The target is UPF0102 protein AUK05_03195, from Candidatus Shapirobacteria.

Target sequence: MRIKEENFNKGRYGEKMALEYLLKKGYELIDQNYSIKIPFKGEIDLIMRDKDRLVFVEVKYKYNDRLGVPEEMIDKRKISKIKRVAEIYIVLNKPTEEKFRIDAVCILGDQIKHYQNLY

Starting binder, a 63-residue minibinder: QENEERMKRLIRRIEMVLRLMRDVREAMRKGGSNSKEFEKMYETLKKVLKELMEELKKLKEQQ

In silico complex, binder last:
């Protein structure tokens, strides 16, 4: 049995909170839970549009700070991998937006922090 | 002016495609169970590259 299944369900809740937060900021939703298996396994939680930019969003959710804060789960390796998945998305979907960026939405309980331009 | 920005965007996307084609070829060399999926992806990337190169050629002819 994996305790992670309960955390996975809370992760879906975090993604919903992040989406609603970004929609209220005026972003548009393009896709959710985009994933690839080749040439490597990777995923992007949310793909949004902010005016003329694609925004690839990593969502981190923690119910409380007992195991650290969600920002601690954002590192250069993860951001670099998201960038590689984002480039694959761009190549295959040929979006009209000229520029893109990578953001993180970190949620601790019900408090949301939005970090822009991580890469 | 506008053609210059479109050309720069096309060049950046061509570079993305070339890097991805290299990644797929390297993954195919390492082997693994999904060789047909890698081959299909590589052929798709070749088609995307061809389309981007033709679009760039047309823009250069308009200058």
């Amino acid at each position: 049995m994996r305790i992670k299944e309960e955390n996975f369900n809370k992760g879906r809740y975090g993604e919903k909170m992040a989406l609603e937060y970004l929609l209220k900021k005026g972003y548009e939703l393009i896709d959710q839970n985009y994933s690839i298996k080749i040439p490597f396994k990777g995923e992007i939680d949310l793909i949004m549009r902010d005016k003329d930019r694609l925004v690839f969003v990593e969502v981190k959710y923690k119910y409380n700070d007992r195991l650290g804060v969600p920002e601690e789960m954002i590192d250069k390796r993860k951001i670099s991998k998201i960038k590689r998945v984002a480039e694959i998305y761009i190549v295959l979907n040929k979006p009209t937006e000229e520029k893109f960026r990578i953001d993180a939405v970190c949620i601790l309980g019900d408090q949301i922090k939005h970090y822009q331009n991580l890469y | 002016q506008e053609n210059e920005e479109r050309m720069k965007r096309l060049i950046r996307r061509i570079e993305m495609v070339l890097r991805l084609m290299r990644d797929v070829r390297e993954a195919m060399r390492k082997g693994g169970s999904n060789s047909k999926e890698f081959e299909k992806m590589y052929e798709t990337l070749k088609k995307v590259l061809k389309e981007l190169m033709e679009e760039l050629k047309k823009l250069k002819e308009q200058q």

Every structure and every change in binding described here is computed, taken from a prediction model's own judgment of each modelled interface, and none of it has been measured.

## Variant 1: V17→T

This variant carries one mutation, V17→T, on the binder's first helix. It is predicted to strengthen binding, and it becomes the incumbent. In the starting design V17 rests against V91, a residue on a helix of the target, and T17 rests against the same residue. Threonine is close to valine in size but carries a hydroxyl group, so the swap adds polarity without adding bulk. The contacts are the same before and after, so they do not explain the gain. T17 is carried forward.

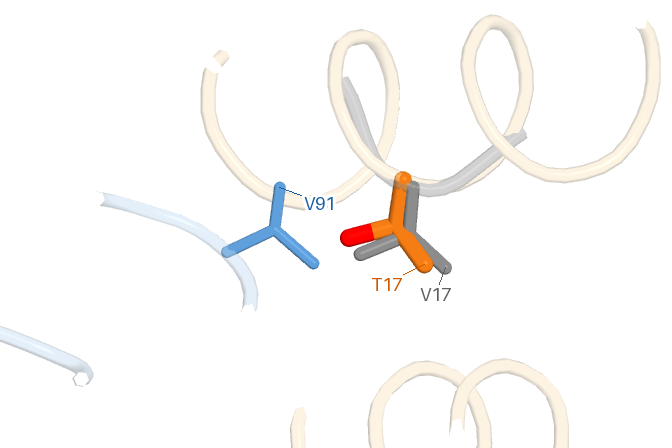
V17→T in close-up, with the old side chain in gray, the new one in orange and the target's V91 in blue. Throughout, dashed lines are the polar contacts of just the one model drawn; a bond that most other predictions lack is treated as absent in the text.

## Variant 2: T44→Q

The mutation T44→Q falls on the binder's second helix. It ranks level with the incumbent, which stays as it is. T44 has only a slight contact with the target's L92, and Q44 has much the same. Glutamine is longer than threonine but also polar, and L92 is greasy, so the extra length probably finds little to work with here.

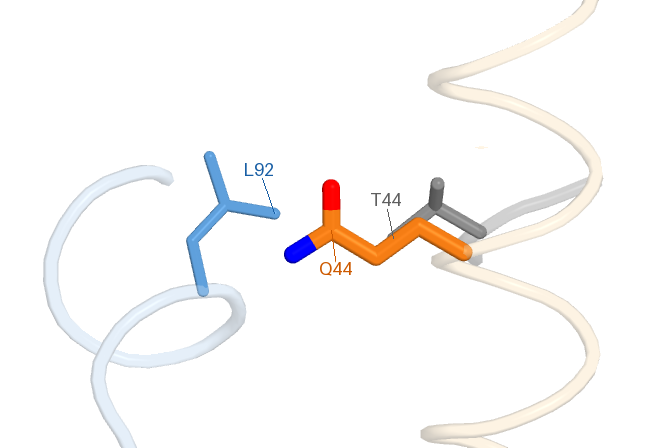
T44→Q in close-up, with the target's L92.

## Variant 3: A27→N

Here A27→N changes a small residue near the end of the binder's first helix. Predicted binding is about the same as the incumbent's, and the mutation is not kept. A27 grazes P39, in a loop of the target, and N27 does no more. Elsewhere the model loses two contacts, V24 against P39 and M41 against L92. Neither loss comes with a clear change in rank, so the contacts alone would have suggested a worse result than the one predicted.

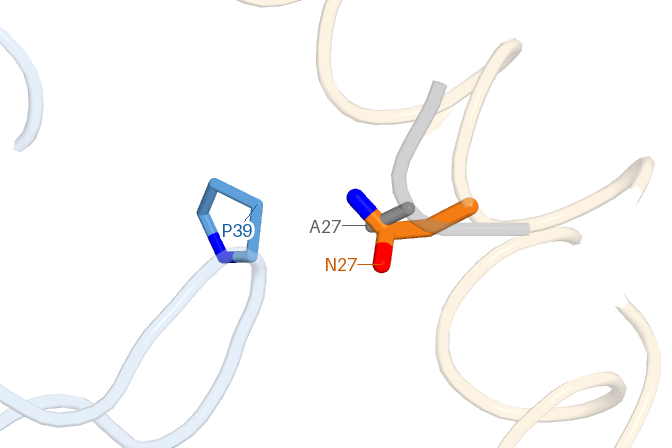
A27→N in close-up, with the target's P39.

## Variant 4: R9→V

R9→V replaces a charged residue near the start of the first helix with a small greasy one. The variant scores above the incumbent and takes its place, so V9 joins T17 in the design. Before the change, R9 lies against E98 in a target loop and forms a salt bridge with it. V9 still lies against E98 but cannot pair with its charge. The binder's R6 now makes that salt bridge instead. A likely reading is that the acidic E98 keeps a positive partner while position 9 is freed for a simpler contact.

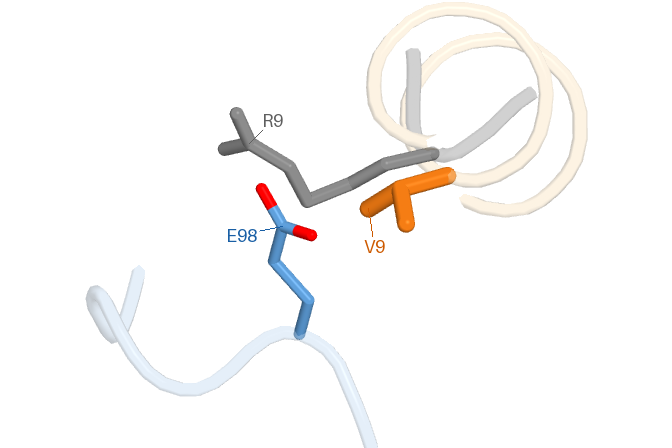
R9→V in close-up, with the target's E98.

## Variant 5: T44→Q

T44→Q returns, this time on a design that already holds T17 and V9. Once more it is predicted to leave binding about where it was, and the incumbent stands. T44 now has no steady contact with the target, and Q44 gains only a light one with L92. The result matches the earlier test of this mutation, which suggests that position 44 sits at the margin of the interface and has little influence in either background.

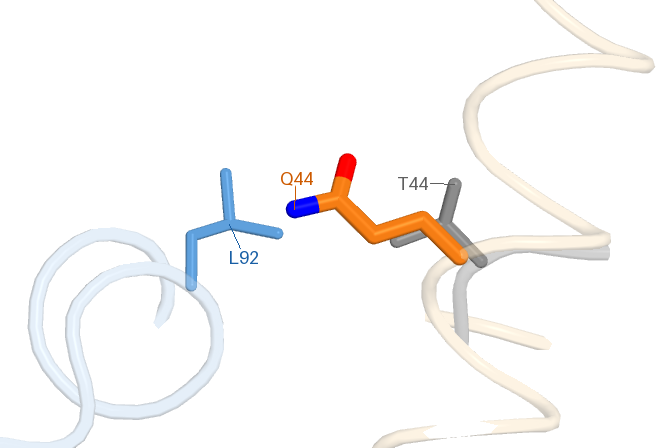
T44→Q in close-up on the newer design, with the target's L92.

## Variant 6: R13→L

R13→L exchanges a long, positively charged side chain on the first helix for a greasy one. It is predicted to weaken binding severely, and R13 stays. In the incumbent, R13 lies against the target's I90 and P95, and its side chain hydrogen-bonds to the backbone of P95 and E97. L13 keeps only a faint contact with I90. Leucine has no polar group to offer that backbone, and the loss of those hydrogen bonds is the probable reason for the drop.

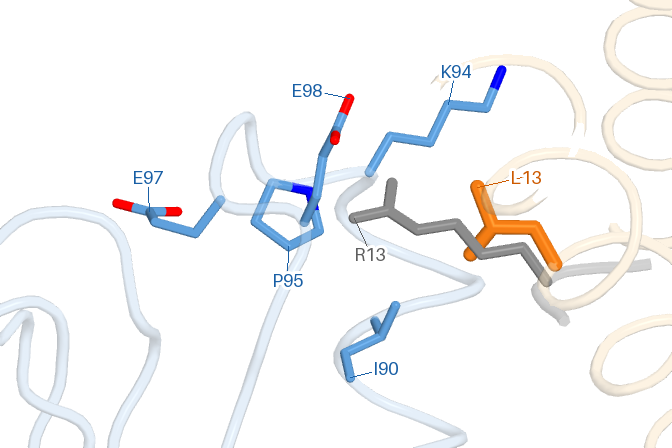
R13→L in close-up, with the target's I90, K94, P95, E97 and E98.

## Variant 7: R13→N/T17→L/L45→Y

Three mutations arrive together: R13→N and T17→L on the first helix, and L45→Y on the second. The variant ranks far below the incumbent, and none of the three is kept. Beforehand, R13 holds the P95 and E97 backbone and lies against I90 and P95, T17 sits against V91, and L45 lightly meets V91 and L92. Afterward the model cannot place any of the three new side chains against the target with confidence. Losing R13 probably matters, since R13→L alone also fails badly, but the shares of T17→L and L45→Y cannot be separated.

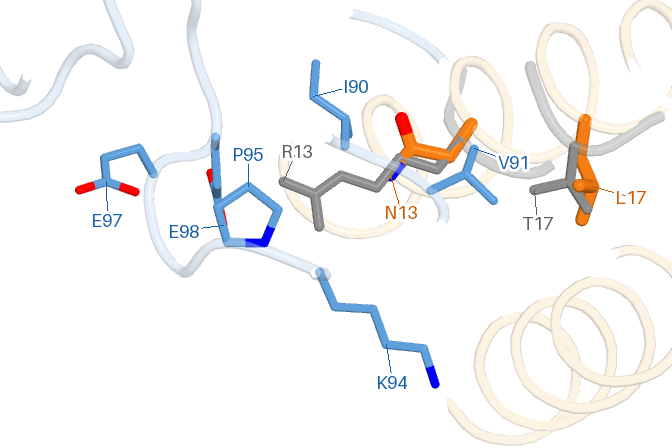
R13→N and T17→L in close-up, with the target's I90, V91, K94, P95, E97 and E98.

## Variant 8: E51→Y

E51→Y puts an aromatic ring where the second helix has an acid. Predicted binding falls a long way, and E51 remains in the design. E51 forms a salt bridge with K94, in a loop of the target. Y51 lies against P95 and T96 instead, and the binder's L45 and L52 pick up contacts with L92 and P95. Against those gains, the model loses the D23 salt bridge with R84 and the contact between V24 and P39. Tyrosine has no negative charge to pair with K94, and the new contacts apparently do not make up for that.

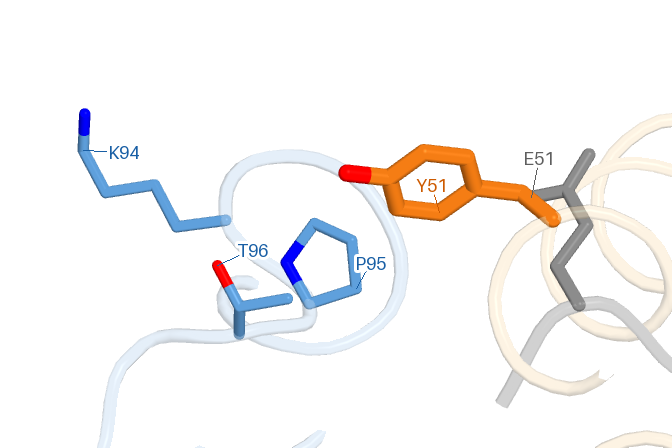
E51→Y in close-up, with the target's K94, P95 and T96.

## Variant 9: L20→R

With L20→R, a greasy residue in the middle of the first helix becomes a charged one. The variant scores far below the incumbent, so L20 is retained. L20 lies against three target residues at once, P39, I88 and V91. For R20 the model finds no placement it trusts. Those three neighbors are all nonpolar, and a positive charge among them is a poor match, which likely explains the size of the fall.

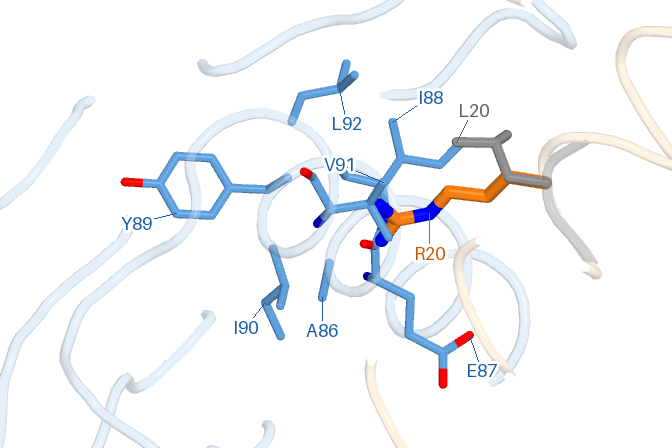
L20→R in close-up, the variant laid onto the earlier design's pose, with target residues R84's neighbors A86 through L92.

## Variant 10: E5→R/F38→L/V48→I

This variant combines E5→R on the first helix with F38→L and V48→I on the second. It is predicted to boost binding and becomes the new incumbent, so R5, L38 and I48 all go forward. E5 has no steady contact, while R5 forms a salt bridge with E98, taking over from R6. F38 lies against I38, and L38 reaches both I38 and P39. V48 only skims V91 and K94, and I48 sits firmly against both. The binder's N34 also gains a contact with I38. Isoleucine is slightly larger than valine, which fits its fuller contact, but the three mutations came together and the gain cannot be assigned to any one of them.

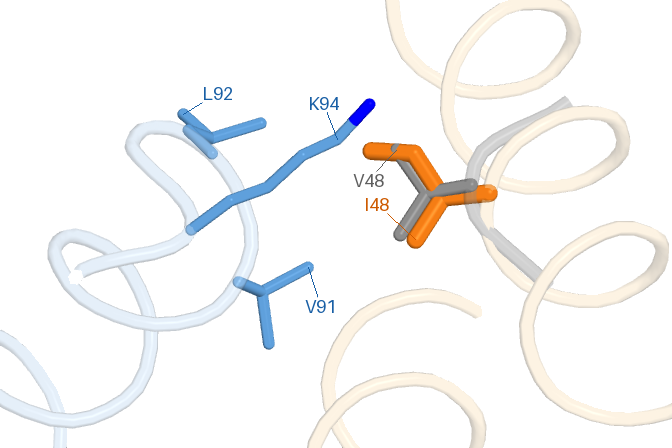
V48→I in close-up, with the target's V91, L92 and K94.

## Variant 11: R5→N

R5→N removes the positive charge at position 5. The variant is predicted to bind about as well as the incumbent, which is left unchanged. R5 has a salt bridge with E98, and N5 has no steady contact with the target. R6 picks up the salt bridge again, just as it does when R9 is replaced. The charge on E98 can evidently be met from more than one place on the binder, which probably explains why losing R5 costs so little.

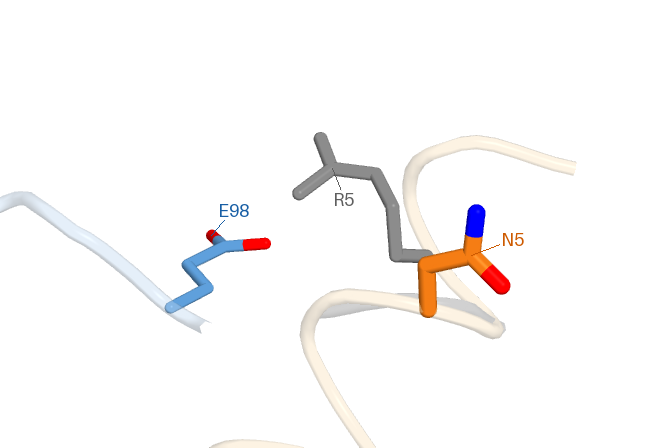
R5→N in close-up, with the target's E98.

## Variant 12: T17→M/R19→D/A27→Q

All three mutations, T17→M, R19→D and A27→Q, lie on the first helix. Together they are predicted to diminish binding, and the incumbent keeps its place. M17 still rests against V91 and Q27 still rests against P39, as the residues before them did. The clear local loss is at position 19, where R19 forms a salt bridge with the target's E87 and D19 has no steady contact. Aspartate is negative, like E87, so the two would tend to repel. I48 also loses its contact with V91. R19→D is a plausible cause, but this variant does not isolate it.

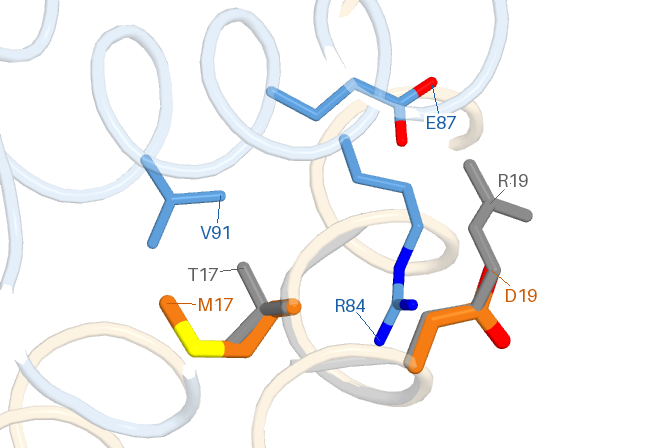
T17→M and R19→D in close-up, with the target's R84, E87 and V91.

## Variant 13: L20→T/V24→T/K58→E

L20→T and V24→T make two greasy positions on the first helix polar, and K58→E reverses a charge on the second. The variant ranks lower than the incumbent, and all three mutations are dropped. T20 keeps I88 but loses P39 and V91, and T24 is left with a trace of the contact V24 has with P39. K58 has no steady contact with the target, and neither does E58. M16 gains a contact with F100. The smaller, more polar threonines give the nonpolar patch less to hold, which may account for the decline, though the mutations are not tested separately here.

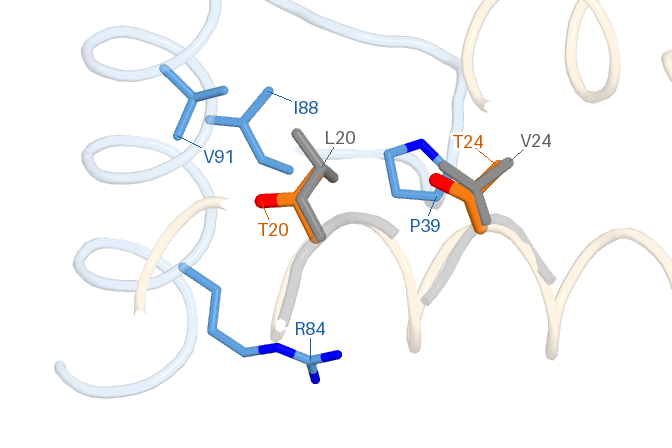
L20→T and V24→T in close-up, with the target's P39, R84, I88 and V91.

## Variant 14: R19→N/I48→A/E51→R

The mutations here are R19→N on the first helix, with I48→A and E51→R on the second. The variant is predicted to weaken binding, and the incumbent holds. All three positions lose their steady contacts: R19 its salt bridge with E87, I48 its place against V91 and K94, and E51 its salt bridge with K94. N19 has no charge for E87, A48 is much smaller than isoleucine, and R51 brings a positive charge toward a positive lysine. Any of these could contribute, and the result does not say how much each one does.

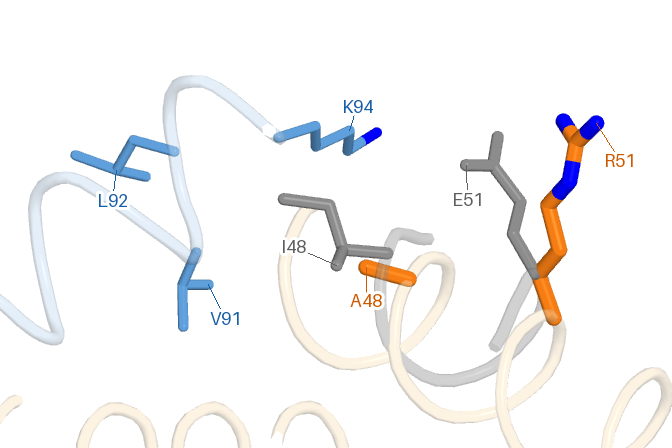
I48→A and E51→R in close-up, with the target's V91, L92 and K94.

## Variant 15: R5→E/L20→T/M41→F

R5→E and L20→T change the first helix, and M41→F changes the second. Predicted binding stays about level with the incumbent's, and none of the three is adopted. E5 loses the salt bridge with E98, T20 keeps only I88 of its three partners, and I48 loses K94. On the other side, F41 lies against I38, P39 and L92, where M41 reaches only I38, and M16 meets F100. The broad aromatic ring may offset what is lost elsewhere, but M41→F is never tried alone.

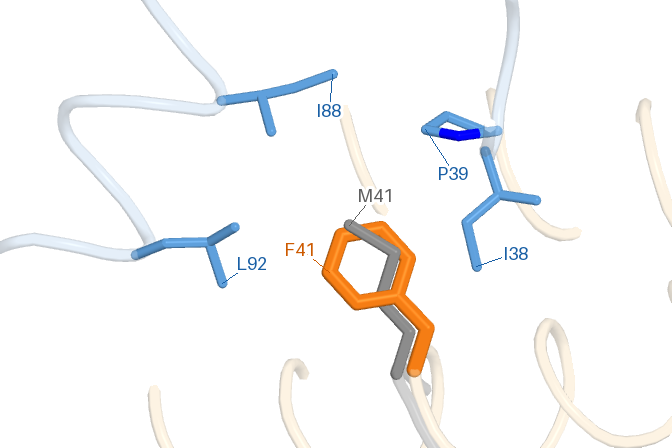
M41→F in close-up, with the target's I38, P39, I88 and L92.

## Variant 16: E39→I

E39→I swaps an acid on the second helix for a greasy residue. It ranks on a par with the incumbent, which stays unchanged. Neither E39 nor I39 has a steady contact with the target, so a flat result is what the contacts would suggest.

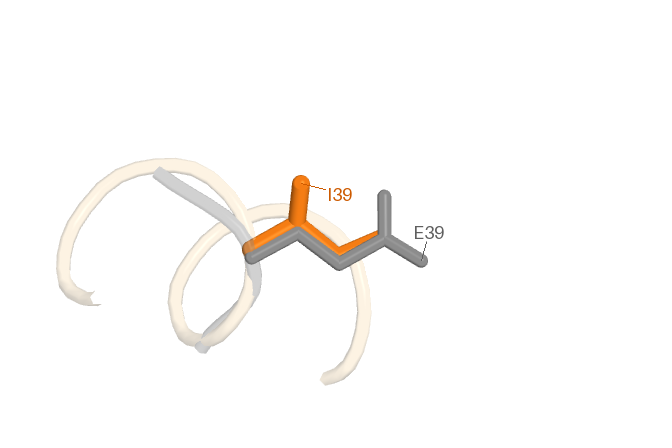
E39→I in close-up, with no target residue close enough to be drawn.

## The final design

The best design is the incumbent set by E5→R/F38→L/V48→I, which also carries V17→T and R9→V. It is predicted to bind far more strongly than the starting design, and its modelled interface is confident.

Final binder sequence: QENERRMKVLIRRIEMTLRLMRDVREAMRKGGSNSKELEKMYETLKKILKELMEELKKLKEQQ

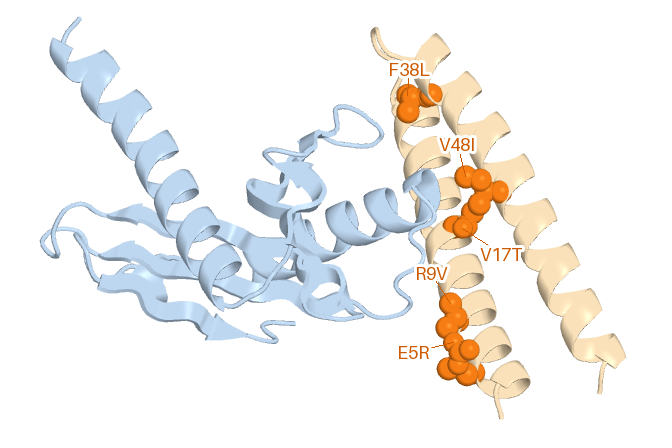
The whole final complex, with the target in pale blue, the binder in pale orange and the side chains that differ from the start as orange spheres.

## What this target wants from a binder

The predictions favor a first helix that mixes greasy and charged residues. Position 13 is the clearest case: arginine reaches the backbone of the target's P95 and E97, and both replacements tried there rank far lower, one of them alone. Position 20 favors a greasy side chain against P39, I88 and V91. Arginine there is strongly disfavored, while threonine appears once in a weaker variant and once in a level one, so its cost is unsettled. V24 adds to the contact with P39. At position 17 threonine is favored over valine, and the larger methionine and leucine appear only in variants that rank lower for reasons that may lie elsewhere.

Charge should be matched to the target. An acid at position 51 suits K94, and tyrosine in its place is costly. R19 pairs with E87, and both variants that remove it rank lower, though always alongside other mutations. D23 pairs with R84 and is never mutated. E98 favors a nearby positive charge, but R5 and R6 can each supply it, so no single position looks essential.

On the second helix, leucine at 38 and isoleucine at 48 come with a predicted gain, shared with E5→R, and they give I38, P39, V91 and K94 fuller contacts. Phenylalanine at 41 is worth testing by itself. Positions 39 and 44 seem to matter little. Above all, the predictions advise against placing a charge in the nonpolar patch around I88 and V91, or giving up the side chains that hold K94 and the P95–E97 backbone.